The target is a phosphoesterase from Bacilli.

Target sequence: MNVLIISDSHGLEEELQTIAKRHEAEVDLMIHCGDSELETRHPALEPYAVVKGNCDFAGDFKDELLLNADSRKILVTHGHLHGIKETLLNVYYRAEELGADIICFGHSHIAGSEVLREKLMINPGSIRLPRVRRTESYAILTLENDAATVRFYDQAGNEIEDLQNRVTL

Starting minibinder sequence: MTIEEMKEKGKLLPKQTAKTPEDAEFFARFYSRSLPENVLQGVEPTEDEISVMLFEIDPEDLNQ

This is the structural model for those sequences.
Amino acid sequence: MNVLIISDSHGLEEELQTIAKRHEAEVDLMIHCGDSELETRHPALEPYAVVKGNCDFAGDFKDELLLNADSRKILVTHGHLHGIKETLLNVYYRAEELGADIICFGHSHIAGSEVLREKLMINPGSIRLPRVRRTESYAILTLENDAATVRFYDQAGNEIEDLQNRVTL
Amino acid sequence: MTIEEMKEKGKLLPKQTAKTPEDAEFFARFYSRSLPENVLQGVEPTEDEISVMLFEIDPEDLNQ
Repeated sequence: MNVLIISDSHGLEEELQTIAKRHEAEVDLMIHCGDSELETRHPALEPYAVVKGNCDFAGDFKDELLLNADSRKILVTHGHLHGIKETLLNVYYRAEELGADIICFGHSHIAGSEVLREKLMINPGSIRLPRVRRTESYAILTLENDAATVRFYDQAGNEIEDLQNRVTL
Repeated sequence: MTIEEMKEKGKLLPKQTAKTPEDAEFFARFYSRSLPENVLQGVEPTEDEISVMLFEIDPEDLNQ
């Protein structure tokens, strides 16, 4: 099971389509964690399951999605409603409430992944306005039995190998 | 570099706070993977919580 995760694209259009096309044969699910700044039906968003970010005033995106990935559940939210710039605990508690095993979020533009109390938390970073690191990024989550591998890629599709994380769920 | 030096020389990026050492350790791991050389992490207990901070340091100050 392979899940593409992108976020905080802030008006990018062609780049979202290029990335989706690059991986369409290998991924089973594509997620956008918000702040696309595009209309809900914009063609660039068609491959993605999209949530509403704090900069999304157009469209009728939902604030959160709960998606199935094999036997696991993924909570997708932008994170701004849970104050993720101050703490990751509120979005963790929301995931616990919903029975999610994996949390995908954005908002901070800081790429990262790690396990908190058996839940995998993933921020793919920003594909346009990265923070801390200067490289635009997106992520691919690979689920294989009880193993989860998070790989990060730059906009050109080159792996950012030092961000890779492999964990047991 | 000490946390006091980071506070003097660095630009504080958004911090995370935790109530337990276990949660603070998670925040530290989440943000520390593959940091740029000029971004340093500080973990500081305060009166009621544990702060996990990132500081962006001018490269010239890293050698002092």

All structures and binding effects described here come from computation, not from measurement.

The first mutant changes binder Asp23 to Leu. In the binder's second helix, the aspartate lies against target Leu89 and forms a salt bridge with Arg117. The mutation is predicted to diminish binding, and the starting design remains the baseline. The mutant cannot be placed reliably on the target, so its contacts are unknown. A purely hydrophobic side chain is probably a poor neighbour for the charged arginine.

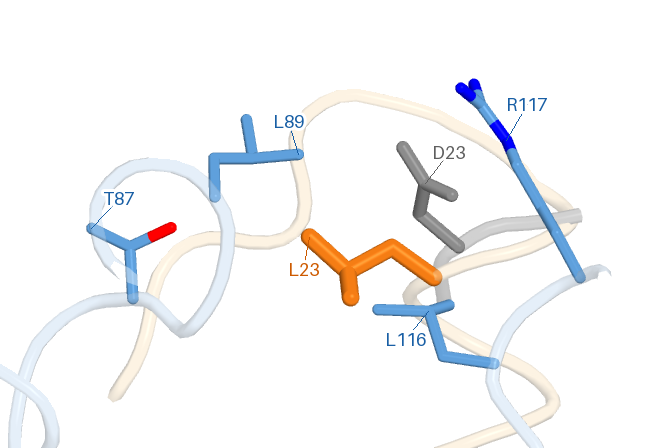
Asp23 to Leu, with the old side chain gray, the new one orange, and target Thr87, Leu89, Leu116 and Arg117 blue. Each close-up shows one of several predicted models, with close polar atoms joined by dashes; the discussion ignores those that don't recur across predictions.

In the binder's first strand, Gln16 to Ile replaces a residue that hydrogen-bonds to the backbone of target Ile84 and Leu88 and rests on Thr87. Predicted binding is essentially unchanged, and the baseline stands. Isoleucine leans on target Lys85 and Glu86, while binder Pro14 meets target Ile110. This packing, together with isoleucine's preference for strands, may offset the lost hydrogen bonds.

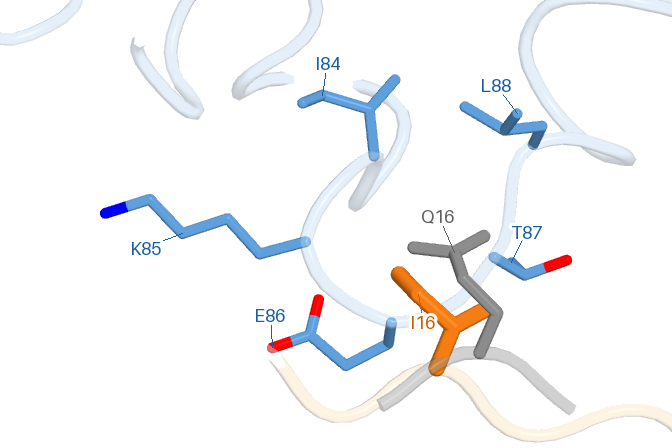
Gln16 to Ile beside the target stretch from Ile84 to Leu88.

Tyr31 to Ile removes a ring in the binder's second helix that contacts target Leu88 and Ile110. The mutant is predicted to bind about as well as the baseline and is not kept. Isoleucine only grazes target Val132, and binder Gln16 loses its contacts. However, binder Glu22 reaches target Leu116 and binder Asp23 hydrogen-bonds to target Thr87, so gains and losses may cancel.

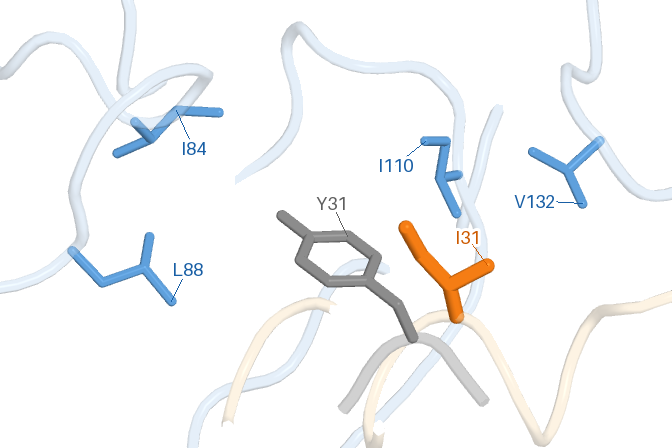
Tyr31 to Ile with target Ile84, Leu88, Ile110 and Val132.

On the same helix, Phe26 to Ala cuts back a side chain that spreads across target Leu88, Glu114, Val115, Leu116 and Met121. This is predicted to boost binding, and the mutant becomes the baseline. Alanine touches only target Leu116, but binder Asp23 and Phe27 now reach that leucine too, and the backbone of binder Thr17 hydrogen-bonds to target Thr87. The bulky ring may have kept its neighbours from settling against the target.

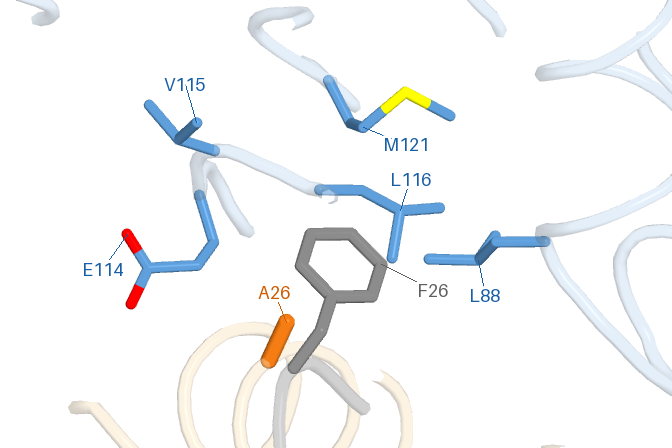
Phe26 to Ala facing target Leu88, Glu114, Val115, Leu116 and Met121.

One helical turn along, Phe30 to Ser takes away a ring nestled among target Leu88, Phe105, Gly112, Ser113, Glu114, Met121 and Asn123. The change is predicted to diminish binding greatly, so Phe30 stays. No dependable bound arrangement emerges. A small polar serine presumably cannot fill this partly hydrophobic hollow or shield it from water.

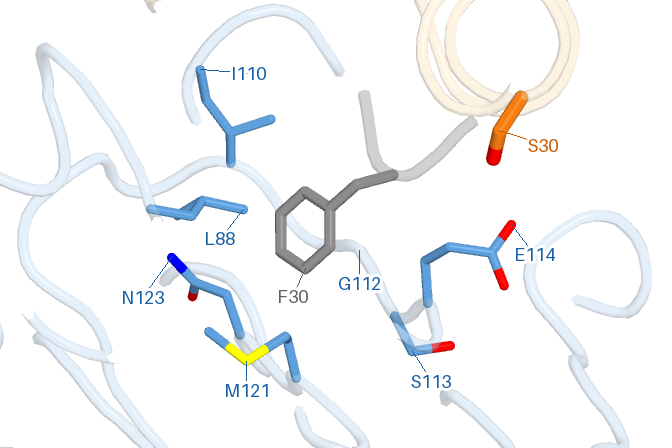
Phe30 to Ser, laid onto the baseline pose, near target Leu88, Gly112, Glu114 and Met121.

Ser34 to Gly falls in the binder loop after that helix, where serine hydrogen-bonds to target Arg133 through both backbone and side chain and touches Asp162. A boost in binding is predicted, and the mutation joins Ala26 in the baseline. Glycine makes only glancing contact with those target residues, so the contacts do not explain the gain. Its backbone freedom may let the loop turn with less strain.

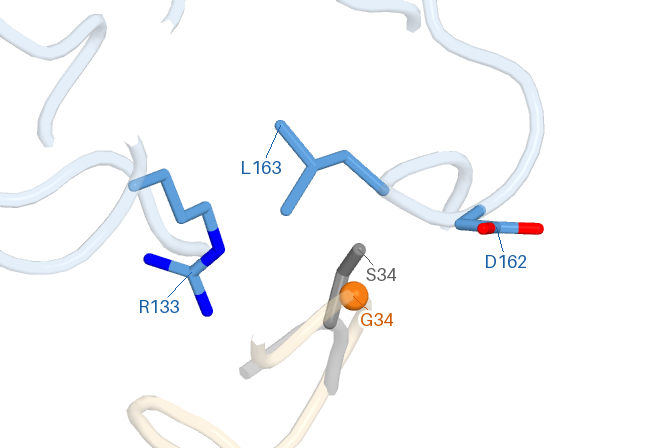
Ser34 to Gly next to target Arg133, Asp162 and Leu163.

Next door, Arg33 to Ser replaces a binder residue that forms a salt bridge with target Glu114 and lies along Leu163 and Asn165. It also hydrogen-bonds to target Asn165, to the Ser113 backbone and, through its own backbone, to Arg133. Binding is predicted to diminish sharply, and arginine is retained. Serine keeps only the bond to target Arg133 and the contact with Leu163, apparently lacking the reach and charge for the rest.

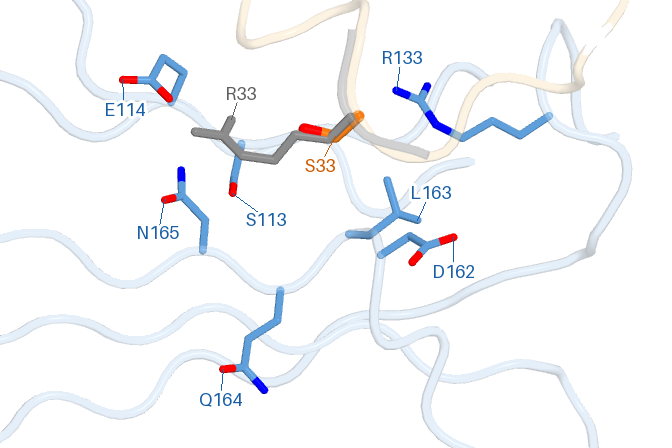
Arg33 to Ser among target Ser113, Glu114, Arg133, Leu163 and Asn165.

Tyr31 to Gln revisits the binder tyrosine, which now rests on target Ile110 and makes a backbone hydrogen bond to Arg133. This mutation is predicted to diminish binding and is dropped. Glutamine finds no lasting partner, although binder Thr17 gains a hydrogen bond to the backbone of target Glu86. Since isoleucine is tolerated in the starting design, hydrophobic character seems to matter more here than the ring itself.

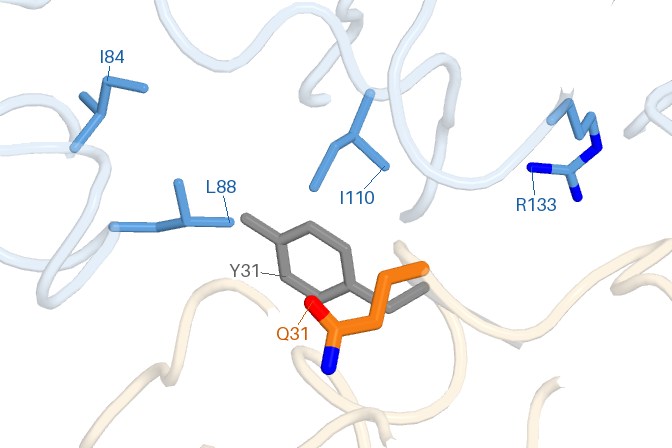
Tyr31 to Gln with target Ile84, Leu88, Ile110 and Arg133.

Pro14 to Leu alters a residue of the binder's first strand that sits against target Ile110. It is predicted to boost binding and is carried forward with Ala26 and Gly34. Leucine keeps the same partner, while the backbone of binder Leu13 hydrogen-bonds to target Arg131 and binder Lys19 meets target Leu89. Proline restricts the backbone and lacks an amide hydrogen, so leucine may allow a more regular strand while preserving the hydrophobic contact.

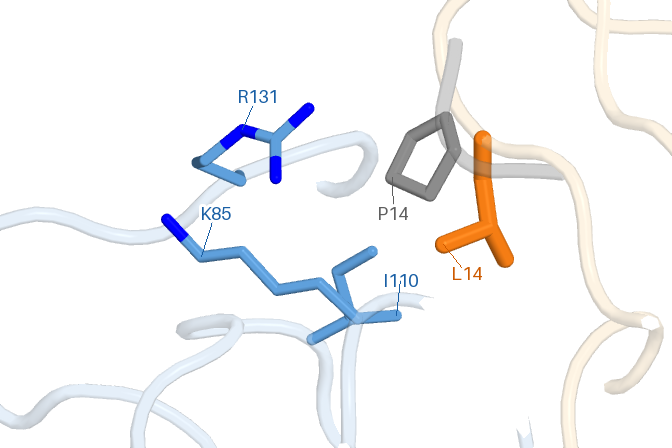
Pro14 to Leu near target Lys85, Ile110 and Arg131.

Pro36 to Trp exchanges another binder proline, this one in a loop and touching target Val132. The prediction is greatly diminished binding, and the proline stays. The mutant has no trustworthy placement from which to read contacts. The large indole may not fit, or the loop may depend on proline's rigidity.

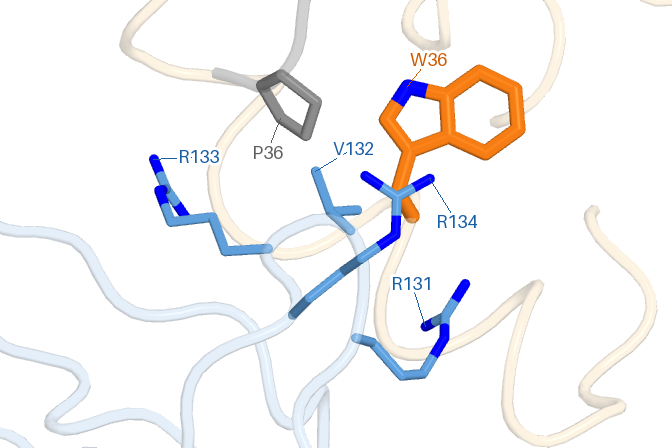
Pro36 to Trp, laid onto the baseline pose, beside target Arg131, Val132, Arg133 and Arg134.

Phe30 to Tyr adds a hydroxyl to the binder ring lodged by target Leu88, Phe105, Met121 and Asn123. Binding is predicted to diminish, leaving the baseline as it is. Tyrosine keeps most of the ring's partners but loses target Met121 and Asn123, and binder Leu14 and Lys19 lose their contacts as well. The hollow probably has little room for an added polar group, which would shift the binder.

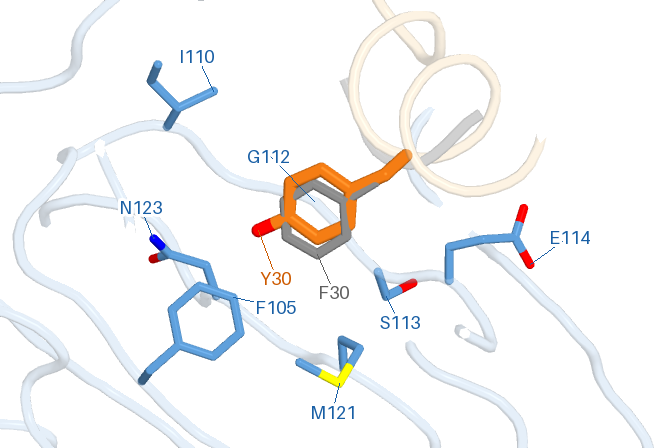
Phe30 to Tyr among target Phe105, Gly112, Glu114, Met121 and Asn123.

Leu35 to Ile moves the branch point of a binder loop residue that just brushes target Val132 and Arg133. No real change in binding is predicted, and leucine remains. Isoleucine is equally peripheral, which probably explains the indifference. Elsewhere, binder Gln16 trades its hydrogen bond to the backbone of target Lys85 for contact with Leu88.

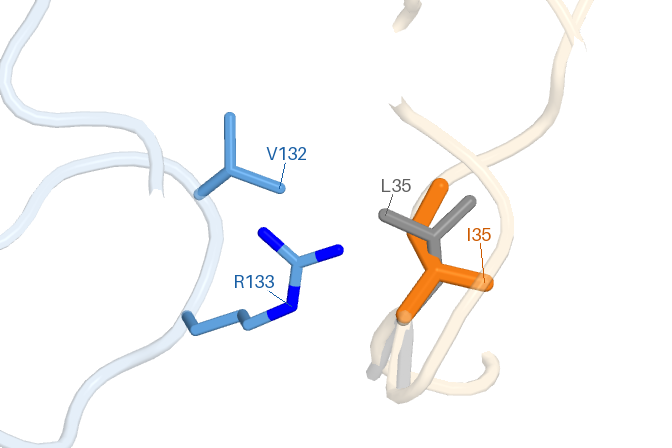
Leu35 to Ile near target Val132 and Arg133.

Gln16 to Asn shortens the binder side chain that, in this baseline, hydrogen-bonds to the backbone of target Ile84 and Lys85 and touches Thr87. The mutation is predicted to diminish binding severely and is set aside. Its bound position is too uncertain to interpret. Asparagine may be too short for glutamine's hydrogen bonds, while offering neither the hydrophobic surface nor the strand preference of isoleucine.

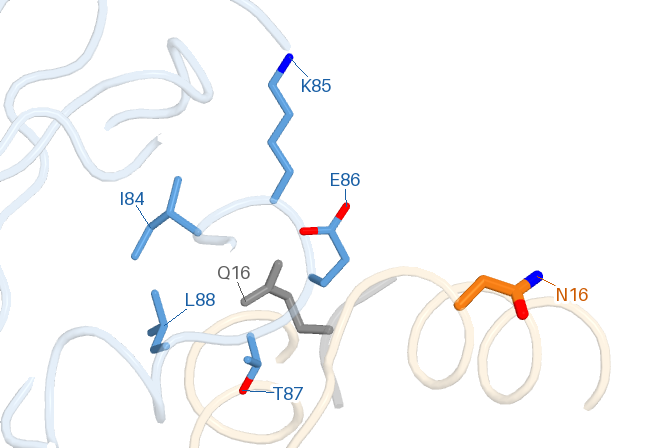
Gln16 to Asn, laid onto the baseline pose, along target Ile84 to Leu88.

Asp23 to Gln neutralizes the binder residue that now contacts target Leu116 and pairs with Arg117. Predicted binding holds level, and aspartate is kept. Glutamine gives up the salt bridge and lies against target Leu89 and Leu116. Binder Glu22 gains contact with target Leu116 and Arg117, and binder Phe27 shifts from target Leu116 to Met121. Set beside the leucine mutant on the earlier baseline, this suggests that polarity matters more than charge.

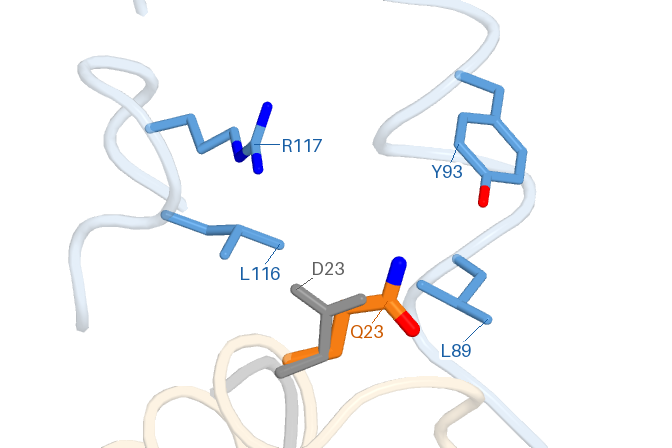
Asp23 to Gln with target Leu89, Tyr93, Leu116 and Arg117.

Phe27 to Ile shrinks a binder helix residue that covers target Leu88, Leu89 and Leu116. The effect on binding is predicted to be neutral, and the baseline holds. Isoleucine reaches only target Leu88. Binder Lys19 leaves target Leu89, while binder Asp23 adds packing against target Arg117. A hydrophobic contact with target Leu88 may be enough at this position.

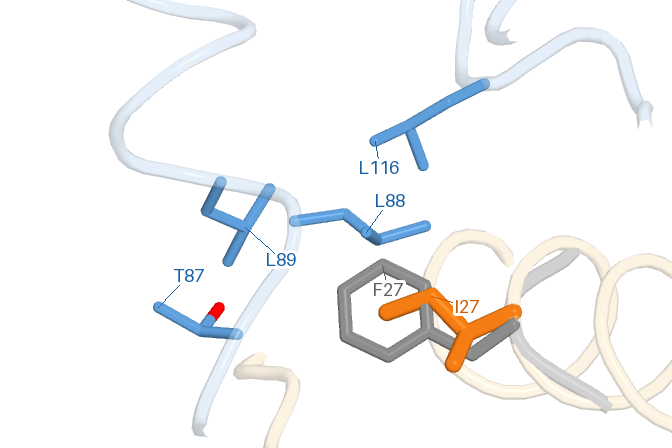
Phe27 to Ile facing target Thr87, Leu88, Leu89 and Leu116.

Glu25 to Ala trims a residue of the same helix that has no persistent contact with the target. Binding is predicted to stay much the same, and the mutation is not adopted. Alanine makes no stable contact either, consistent with a position outside the interface.

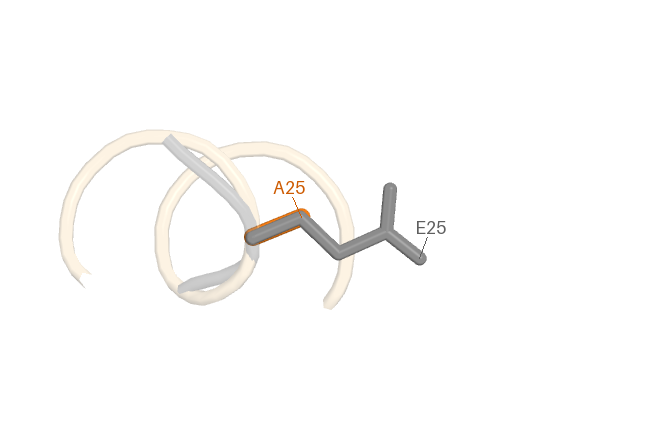
Glu25 to Ala, with no target residue close enough to draw.

In the binder's first strand, Leu13 to Gln changes a residue that rests on target Val132 and hydrogen-bonds through its backbone to Arg131. The mutant roughly matches the baseline in predicted binding, so leucine stays. Glutamine loses the bond and only skims the valine, suggesting that these contacts contribute little.

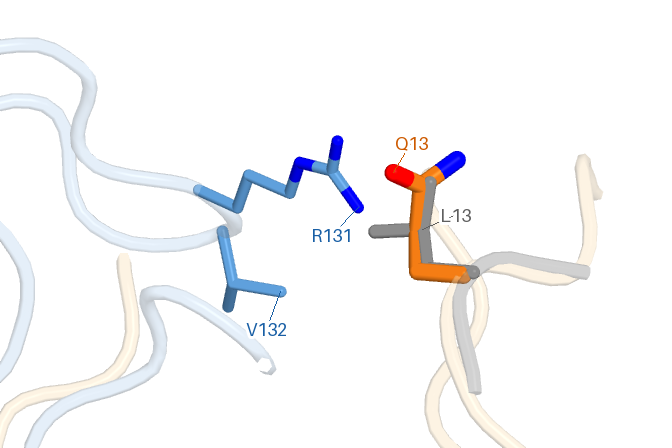
Leu13 to Gln beside target Arg131 and Val132.

Thr17 to Ser removes a methyl group from a binder strand residue whose backbone hydrogen-bonds to target Thr87 and to the backbone of Glu86. It is predicted to leave binding about the same, and threonine is retained. Both bonds persist, as is reasonable for interactions made by the main chain.

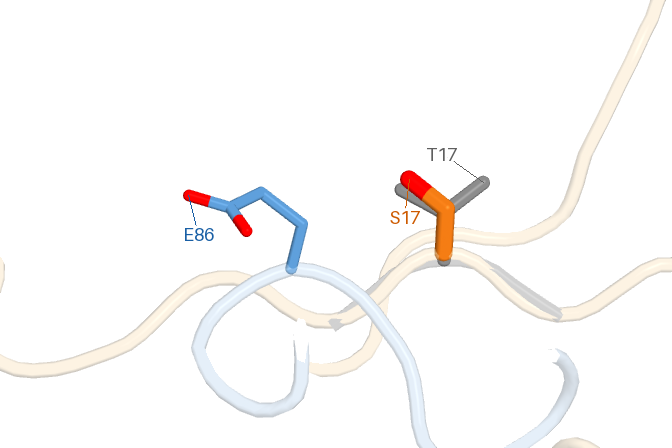
Thr17 to Ser opposite target Glu86.

Asn38 to Tyr enlarges a binder loop residue that has no regular partner on the target. Little difference in binding is predicted, and the baseline is unchanged. Tyrosine hydrogen-bonds to target Arg134, and binder Gly34 gains a backbone bond to target Arg133. Binder Tyr31 and Arg33 lose theirs to target Arg133, however, and Arg33 also loses its bond to target Asn165. The new bonds seem merely to replace the old.

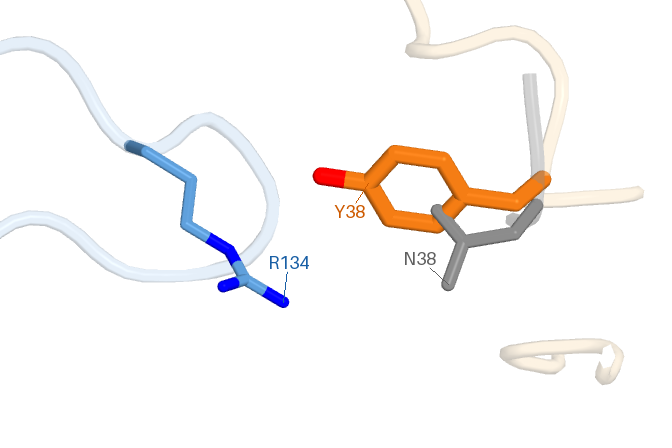
Asn38 to Tyr near target Arg134.

The best design overall combines Pro14 to Leu, Phe26 to Ala and Ser34 to Gly. Together they are predicted to boost binding greatly over the start, and the interface is modelled with confidence.

Final minibinder sequence: MTIEEMKEKGKLLLKQTAKTPEDAEAFARFYSRGLPENVLQGVEPTEDEISVMLFEIDPEDLNQ

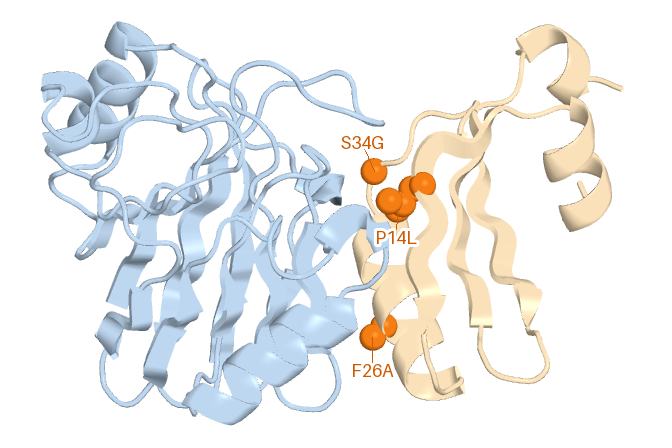
The final complex, with the target pale blue, the binder pale orange and the side chains that differ from the start as orange spheres.

The predictions favor a binder anchored by Phe30 and Arg33. Phenylalanine suits the hollow around target Leu88, Phe105 and Met121, while the long, positive arginine engages target Ser113, Glu114 and Asn165. Alongside them, a binder strand follows target Ile84 to Thr87, using the backbone of position 17 and either glutamine or isoleucine at 16. Around these anchors, the preferred binder residues are leucine at 14, a small alanine at 26, glycine at 34 and proline at 36, with a polar side chain at 23 and hydrophobic character at 31. Binder positions 13, 17, 25, 27, 35 and 38 tolerate the replacements tried.

The same predictions argue against serine or tyrosine at binder position 30, serine at 33, asparagine at 16, tryptophan at 36, leucine at 23 and glutamine at 31. They also disfavor phenylalanine at 26 despite its broad contact with the target, so a side chain is best judged by how the whole interface fits around it.